# A helical minibinder for a PIN domain protein

The starting design is an 87-residue minibinder that lays its second helix across a PIN domain-containing protein from Alphaproteobacteria, with its first and third helices also touching the target.

Target sequence: MLLDTHAALWWWRDPPRLSAAATAAIAESADVAVSIVSALEIAIKWRTGKLAMLDDPVVNYPKLMAANGFASLAIAETHALAVALLPTDHRDPFDRLIAAQALAEGLIVVTRDPVFRNFGCKVLW

Starting binder: QSADANMSPEERQARWRRRQQARLDFLEYTVERLKELLEEIERELAENAGDPERRAELERKREEALRALKHTQRFVRDLEAEIRARQ

Predicted starting complex, target first:
């Protein structure tokens, strides 16, 4: 499964925002991934003050990934180009790339955002 | 997928416990960082006793930090209880 950025952040910072199904899946699944795109989004939001974290994500993001046994999903050329094949022109490039990665890798997306279904992803929430 | 299908109940429980403990550890760390932030805000309030505009900004930051601390402490307690209950 692939977590979107908010699902990962809520897992770490705001547990009640997750659904019961998402919480159980993240807690128990052997194969939980987070895209490197989410790391980029977190870094940008932290730097610009849009993410209320006390700690530098350069220090804490890798530790959280390791402590939870989450795999980091790198961006492949095929993922980047697959964005052109998405059925809608939604403006969020982070969401578009995460969706393209999920489709290319055959991953279920853990997300509350209905846009991922519009991209053709399988969604868990 | 296939890894989940072959996992024993004991392995699933151990993974669950490890991941929940990792969440708890980070929330507790966040509590400590918020307490440190509040101490710094108090020092800045003392340094800016004669600047009403700066004091008003610091008081807003203090209120936000106190709210975040209260919420994070609640999350710690709830998660501790969940881990204890599933032991």
């Amino acid at each position: 499964m692939l977590l979107d950025t908010h699902a990962a952040l809520w897992w770490w910072r705001d547990p009640p925002r997750l659904s019961a199904a998402a919480t159980a899946a993240i807690a128990e699944s052997a194969d939980v991934a987070v895209s490197i795109v989410s790391a980029l989004e977190i870094a940008i939001k932290w730097r610009t003050g849009k993410l209320a974290m006390l700690d530098d994500p350069v220090v804490n993001y890798p530790k959280l990934m390791a402590a939870n046994g989450f795999a980091s999903l790198a961006i492949a050329e095929t993922h980047a180009l697959a964005v052109a094949l998405l059925p809608t022109d939604h403006r969020d490039p982070f969401d578009r790339l995460i969706a393209a990665q999920a489709l290319a890798e055959g991953l279920i997306v853990v997300t509350r955002d209905p846009v991922f279904r519009n991209f053709g992803c399988k969604v868990l929430w | 997928q296939s890894a989940d299908a072959n996992m024993s109940p004991e392995e699933r429980q151990a993974r669950w416990r490890r991941r929940q403990q990792a969440r708890l550890d980070f929330l507790e760390y966040t509590v400590e960082r918020l307490k440190e932030l509040l101490e710094e805000i108090e020092r800045e309030l003392a340094e800016n006793a004669g600047d009403p505009e700066r004091r008003a900004e610091l008081e807003r930051k203090r209120e936000e930090a106190l709210r975040a601390l209260k919420h994070t402490q609640r999350f710690v307690r709830d998660l501790e209880a969940e881990i204890r209950a599933r032991q």

Along the second helix, binder Arg12, Arg15 and Trp16 gather around target Glu28. Binder Arg19 and Arg23 meet target Trp11, while binder Phe26, Tyr29 and Arg33 extend toward target Leu64 and Asp55. All structures and outcomes here are computed, so each change in binding is a prediction rather than a measurement.

## The middle of the second helix

What does p.Phe26Tyr do to the starting design?

Result: The candidate outperforms it in silico and becomes the incumbent, the design on which further edits are made. The ring still lies against target Trp12, Arg13 and Leu64, and now reaches Leu54. Tyrosine probably helps by preserving the aromatic fit while extending it with a hydroxyl.

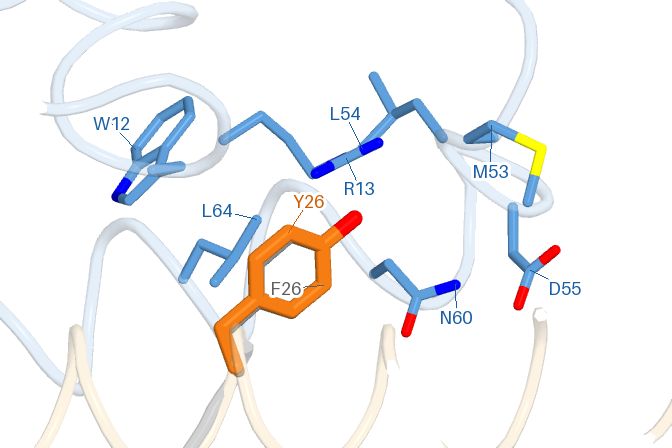
The p.Phe26Tyr edit, with the old side chain gray, the new one orange, and target residues including Trp12, Arg13, Leu54 and Leu64 blue. Only one of the repeated predictions is pictured each time, with dashes for its possible hydrogen bonds; the description keeps to bonds found in a majority of the models.

How do p.Arg19Lys and p.Tyr26Gln fare together?

Result: The pair underperforms by a wide margin and is dropped. Binder Arg19 had nestled against target Trp11 and Phe70, hydrogen-bonding to the backbone of Ile26, Ser29 and Asn68. Lysine offers fewer hydrogen-bond donors and glutamine lacks tyrosine's ring, but the candidate has no reliable placement, and neither edit can be singled out.

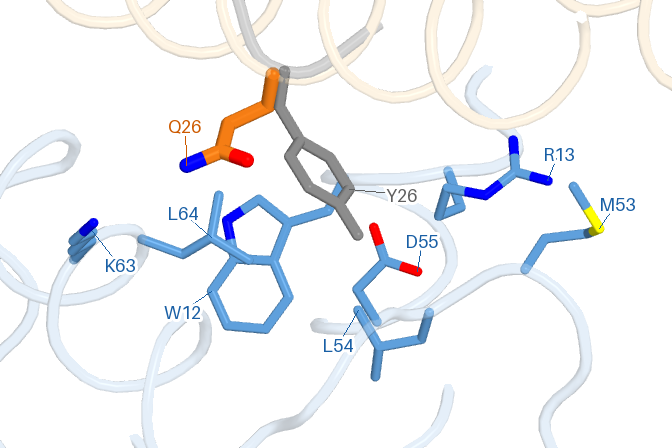
The p.Tyr26Gln edit, overlaid on the earlier pose near target Trp12, Leu54 and Leu64.

## Around target Ala30, Ala67 and Trp11

What follows from p.Gln1Ser with p.Arg18Gln?

Result: This candidate outperforms the incumbent, and both edits carry forward. Binder position 1, previously without a lasting contact, now grazes target Asp31. Position 18 extends its light touch on target Ala67 to Asn68 and Gly69. Elsewhere, binder Met7 meets target Ala30, and binder Arg15 hydrogen-bonds to the target backbone at Ser29 and Ala30. The benefit may be indirect and cannot be assigned to either edit.

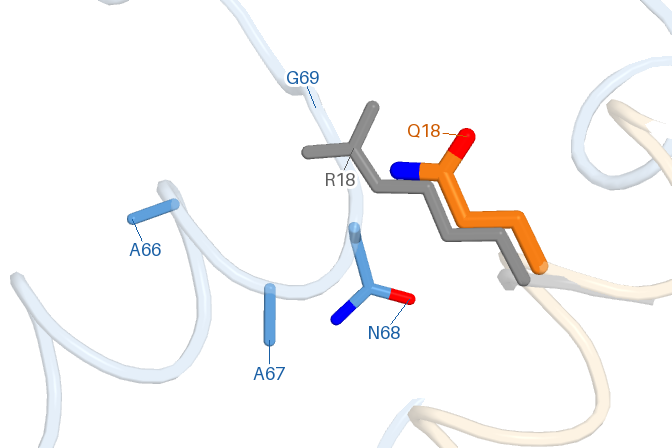
The p.Arg18Gln edit beside target Ala67, Asn68 and Gly69.

How does p.Ala22Arg compare?

Result: It underperforms heavily, so alanine stays. Its methyl group sits close against target Ala67 and Asn68, whereas the arginine candidate cannot be placed with confidence. A long, charged side chain probably lacks room here.

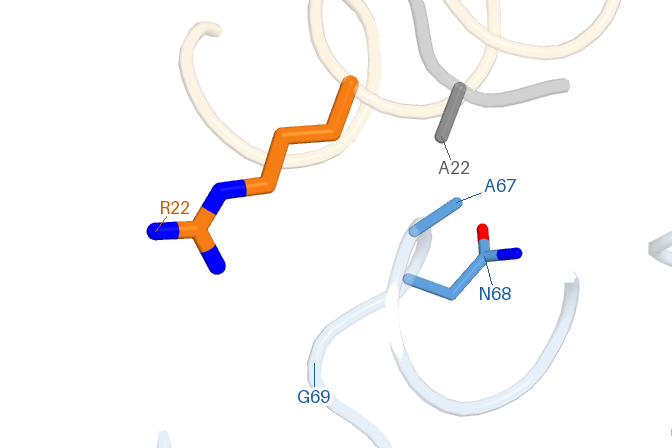
The p.Ala22Arg edit facing target Ala67, Asn68 and Gly69.

What is the effect of p.Arg15Lys?

Result: The candidate roughly matches the incumbent, which is retained. Arginine leans on target Glu28 and bonds to the backbone of Ser29 and Ala30, while lysine only skims this stretch. Those hydrogen bonds appear dispensable, at least when the positive charge remains.

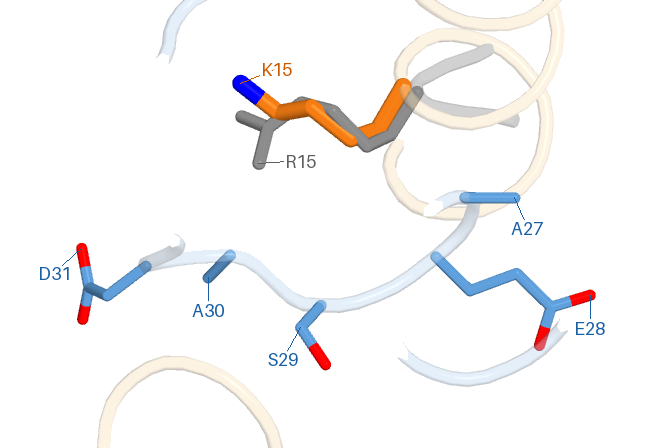
The p.Arg15Lys edit near target Glu28, Ser29 and Ala30.

What happens with p.Arg23Ser?

Result: Serine greatly underperforms arginine in silico and is set aside. Binder Arg23 rests against target Trp11 and Pro15 and hydrogen-bonds to the Trp11 backbone. No dependable arrangement emerges with serine, which is probably too short for either role.

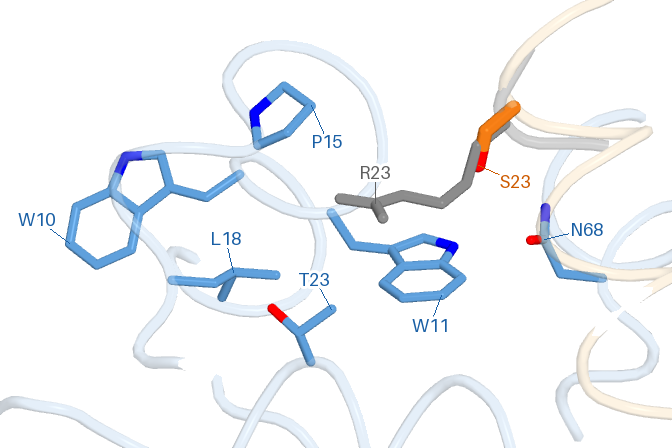
The p.Arg23Ser edit, overlaid on the earlier pose near target Trp11 and Pro15.

## Around target Arg13 and Glu28

Where does p.Thr30Glu leave the design?

Result: It outperforms the incumbent and takes its place. Threonine only brushed target Arg13 and Leu54. Glutamate lies along Arg13, forms a salt bridge with it and hydrogen-bonds to the target's Asp55 backbone, suggesting that both charge and reach suit this site.

The neighbours adjust too. Binder Tyr26 leaves target Trp12 while gaining Asn60 and a bond to the Asp55 backbone. Binder Arg15 and Leu34 lose their respective contacts with target Glu28 and Leu54.

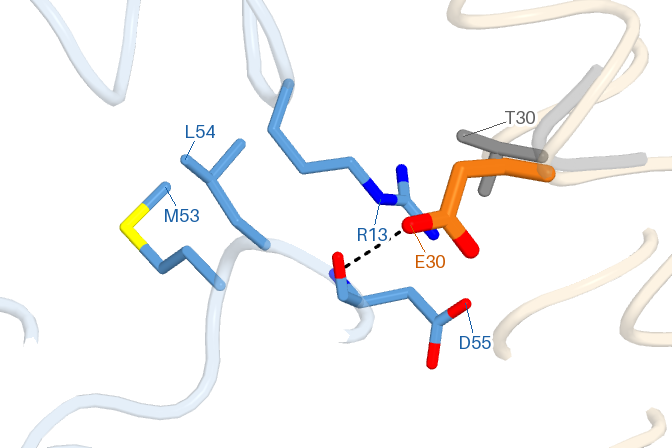
The p.Thr30Glu edit among target Arg13, Leu54 and Asp55.

What does p.Arg86Lys change, on the binder's third helix?

Result: The candidate performs about level with the incumbent, so arginine remains. Its salt bridge to target Glu28 dwindles to a glancing contact with lysine. A nearby positive charge may be enough.

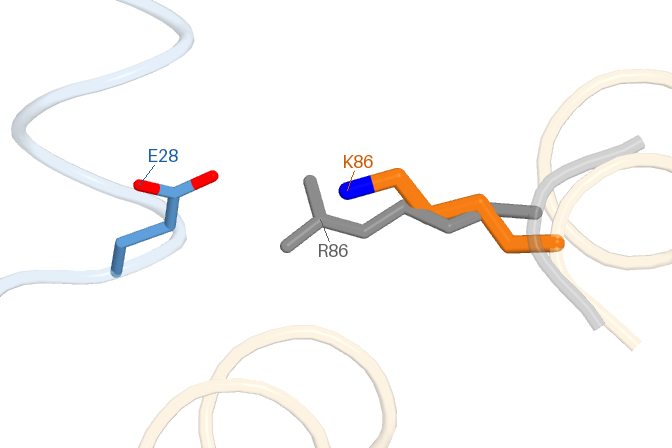
The p.Arg86Lys edit opposite target Glu28.

How does the combination of p.Glu30Asp and p.Arg86Met perform?

Result: It underperforms severely, and neither edit is kept. Binder Asp30 preserves the salt bridge to target Arg13 but loses glutamate's close packing there and its bond to the Asp55 backbone. Neutral binder Met86 gives up target Glu28. This candidate alone cannot separate the two losses.

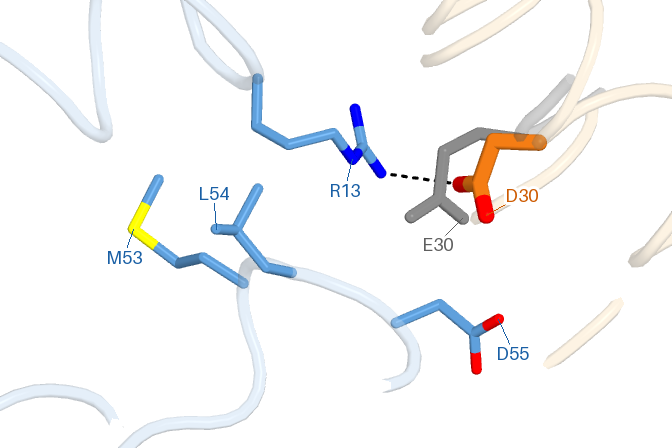
The p.Glu30Asp edit in the paired candidate, near target Arg13 and Asp55.

And p.Glu30Asp by itself?

Result: This too underperforms, though less steeply, and glutamate stays. Aspartate again pairs with target Arg13 but, being a carbon shorter, seems unable to reach the Asp55 backbone as well. The larger drop for the pair suggests that p.Arg86Met adds a cost of its own.

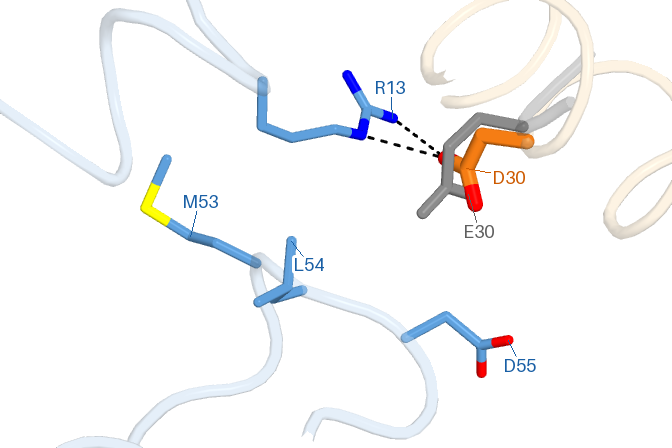
The p.Glu30Asp edit alone, near target Arg13, Leu54 and Asp55.

## The target loops at Pro15 and Asp55

What comes of p.Arg23Val?

Result: The candidate underperforms sharply and is discarded. Valine is hydrophobic, but its short side chain cannot supply arginine's hydrogen bond to target Trp11 and probably cannot span Trp11 and Pro15. As with serine, the complex is too uncertain to show new contacts.

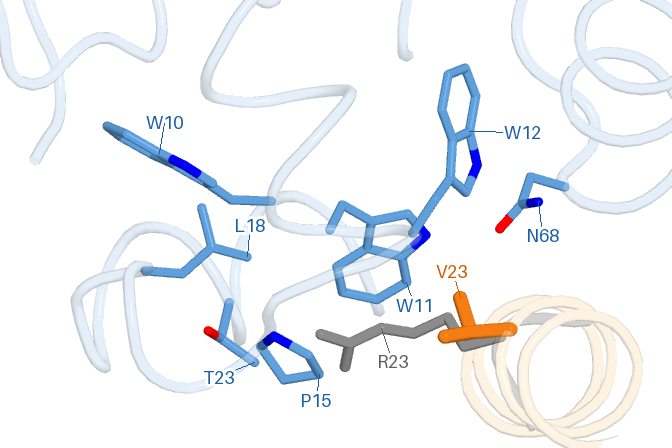
The p.Arg23Val edit, overlaid on the earlier pose near target Trp11 and Pro15.

How do p.Glu30Val and p.Phe75Val compare with the incumbent?

Result: Together they underperform it, and both are left behind. Binder Val30 touches target Arg13 without the salt bridge or the Asp55 backbone bond. On the binder's third helix, Val75 keeps target Pro15 and Pro16 but loses Asp14. Packing gained elsewhere, including binder Leu27 against target Pro15, apparently does not compensate.

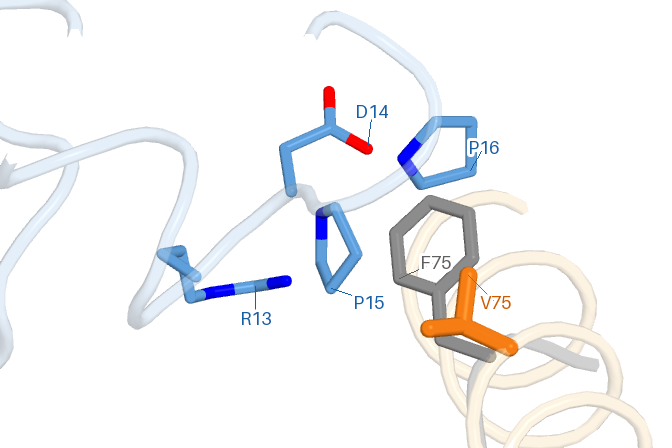
The p.Phe75Val edit beside target Asp14, Pro15 and Pro16.

What does p.Tyr29Leu do?

Result: Leucine underperforms by a large margin, leaving tyrosine in place. Binder Tyr29 rests against target Asp55 and hydrogen-bonds to it, while leucine finds no stable partner. Binder Tyr26 and Glu30 also lose their bonds to that residue's backbone, and Glu30 ends up near its negative charge. Tyr29 therefore seems to organise the whole patch.

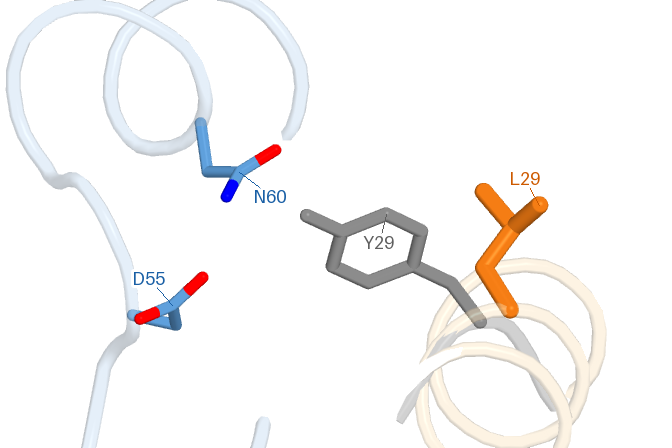
The p.Tyr29Leu edit near target Asp55 and Asn60.

How does p.Glu30Val fare alone?

Result: It underperforms in silico and is not adopted. Valine stays against target Arg13 but makes neither of glutamate's polar interactions, and binder Arg33 loses its packing against target Asp55. The drop resembles that of the pair with p.Phe75Val, so a separate cost at binder position 75 is unproven.

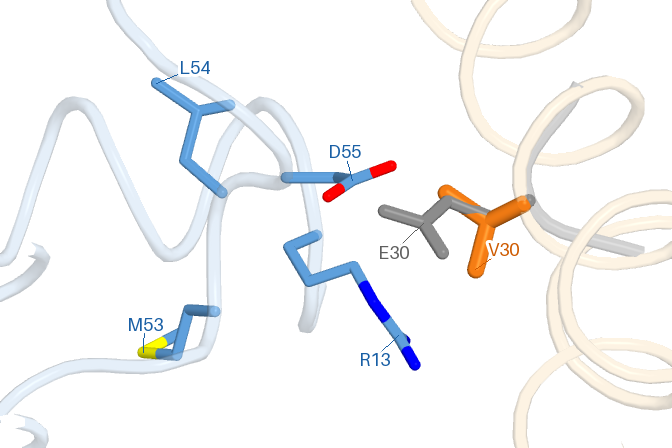
The p.Glu30Val edit among target Arg13, Leu54 and Asp55.

What is the outcome of p.Tyr26Asp?

Result: Aspartate greatly underperforms tyrosine, and the incumbent stands. It gains a salt bridge to target Arg13 and keeps Leu64, but gives up Leu54, Asn60 and the Asp55 backbone. Binder Tyr29 also loses its hydrogen bond to target Asp55. The charge pair appears a poor substitute for a broad ring on this partly hydrophobic surface.

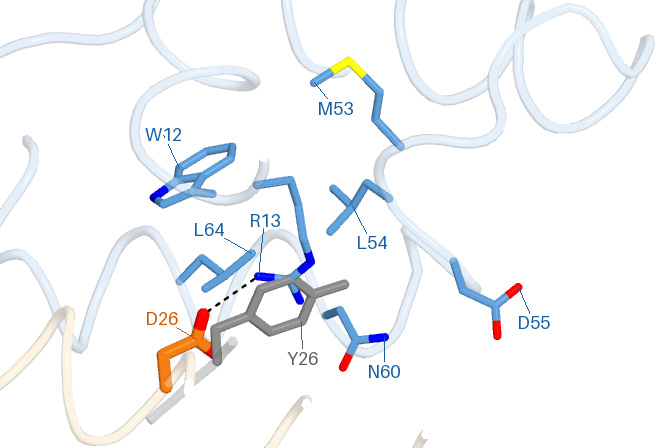
The p.Tyr26Asp edit near target Arg13, Leu54, Asn60 and Leu64.

What happens when p.Arg12Phe accompanies p.Tyr29Met?

Result: The candidate underperforms drastically and is not kept. Phenylalanine removes a positive charge beside target Glu28, and methionine lacks the hydroxyl that tyrosine offered target Asp55. The leucine candidate makes binder position 29 a plausible cause, but with paired edits and no trustworthy placement, the question stays open.

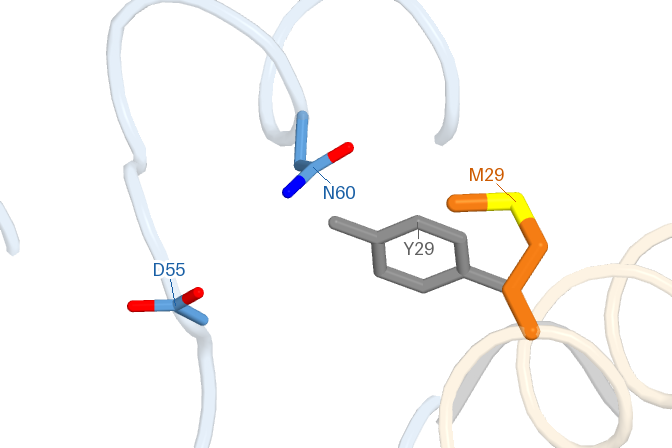
The p.Tyr29Met edit near target Asp55 and Asn60.

## The whole interface

The best design carries p.Gln1Ser, p.Arg18Gln, p.Phe26Tyr and p.Thr30Glu. It far outperforms the start in silico, with a confidently modelled interface.

Final binder: SSADANMSPEERQARWRQRQQARLDYLEYEVERLKELLEEIERELAENAGDPERRAELERKREEALRALKHTQRFVRDLEAEIRARQ

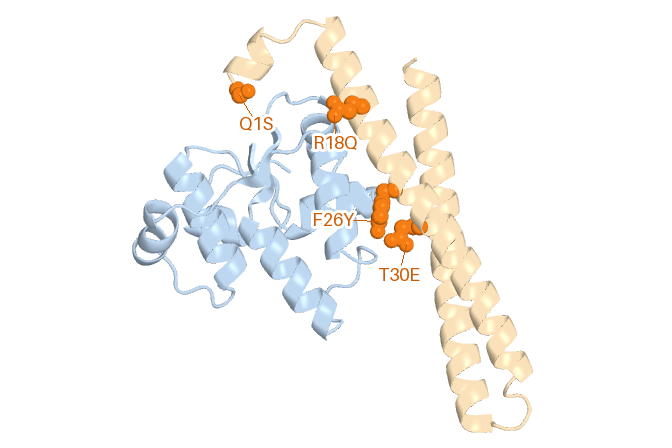
The final complex, with the target pale blue, the binder pale orange and side chains that differ from the start as orange spheres.

The predictions favor an interface carried by the binder's second helix. Tyrosines at 26 and 29 combine ring packing with hydrogen bonds around target Asp55, and glutamate at 30 has the length and charge to link that loop to target Arg13. The binder also does best with arginine at 23, against target Trp11, and a small residue at 22. Binder Arg19 looks important from its contacts, although it is never edited alone.

Lysine is tolerated at binder positions 15 and 86, but removing the charge at 86 appears costly. Binder Ser1 and Gln18 are supported only as a pair. For predicted binding, the changes to avoid are a bulky, charged residue at 22, short side chains at 23, loss of the tyrosine ring at 26 or 29, and a shorter or uncharged residue at 30.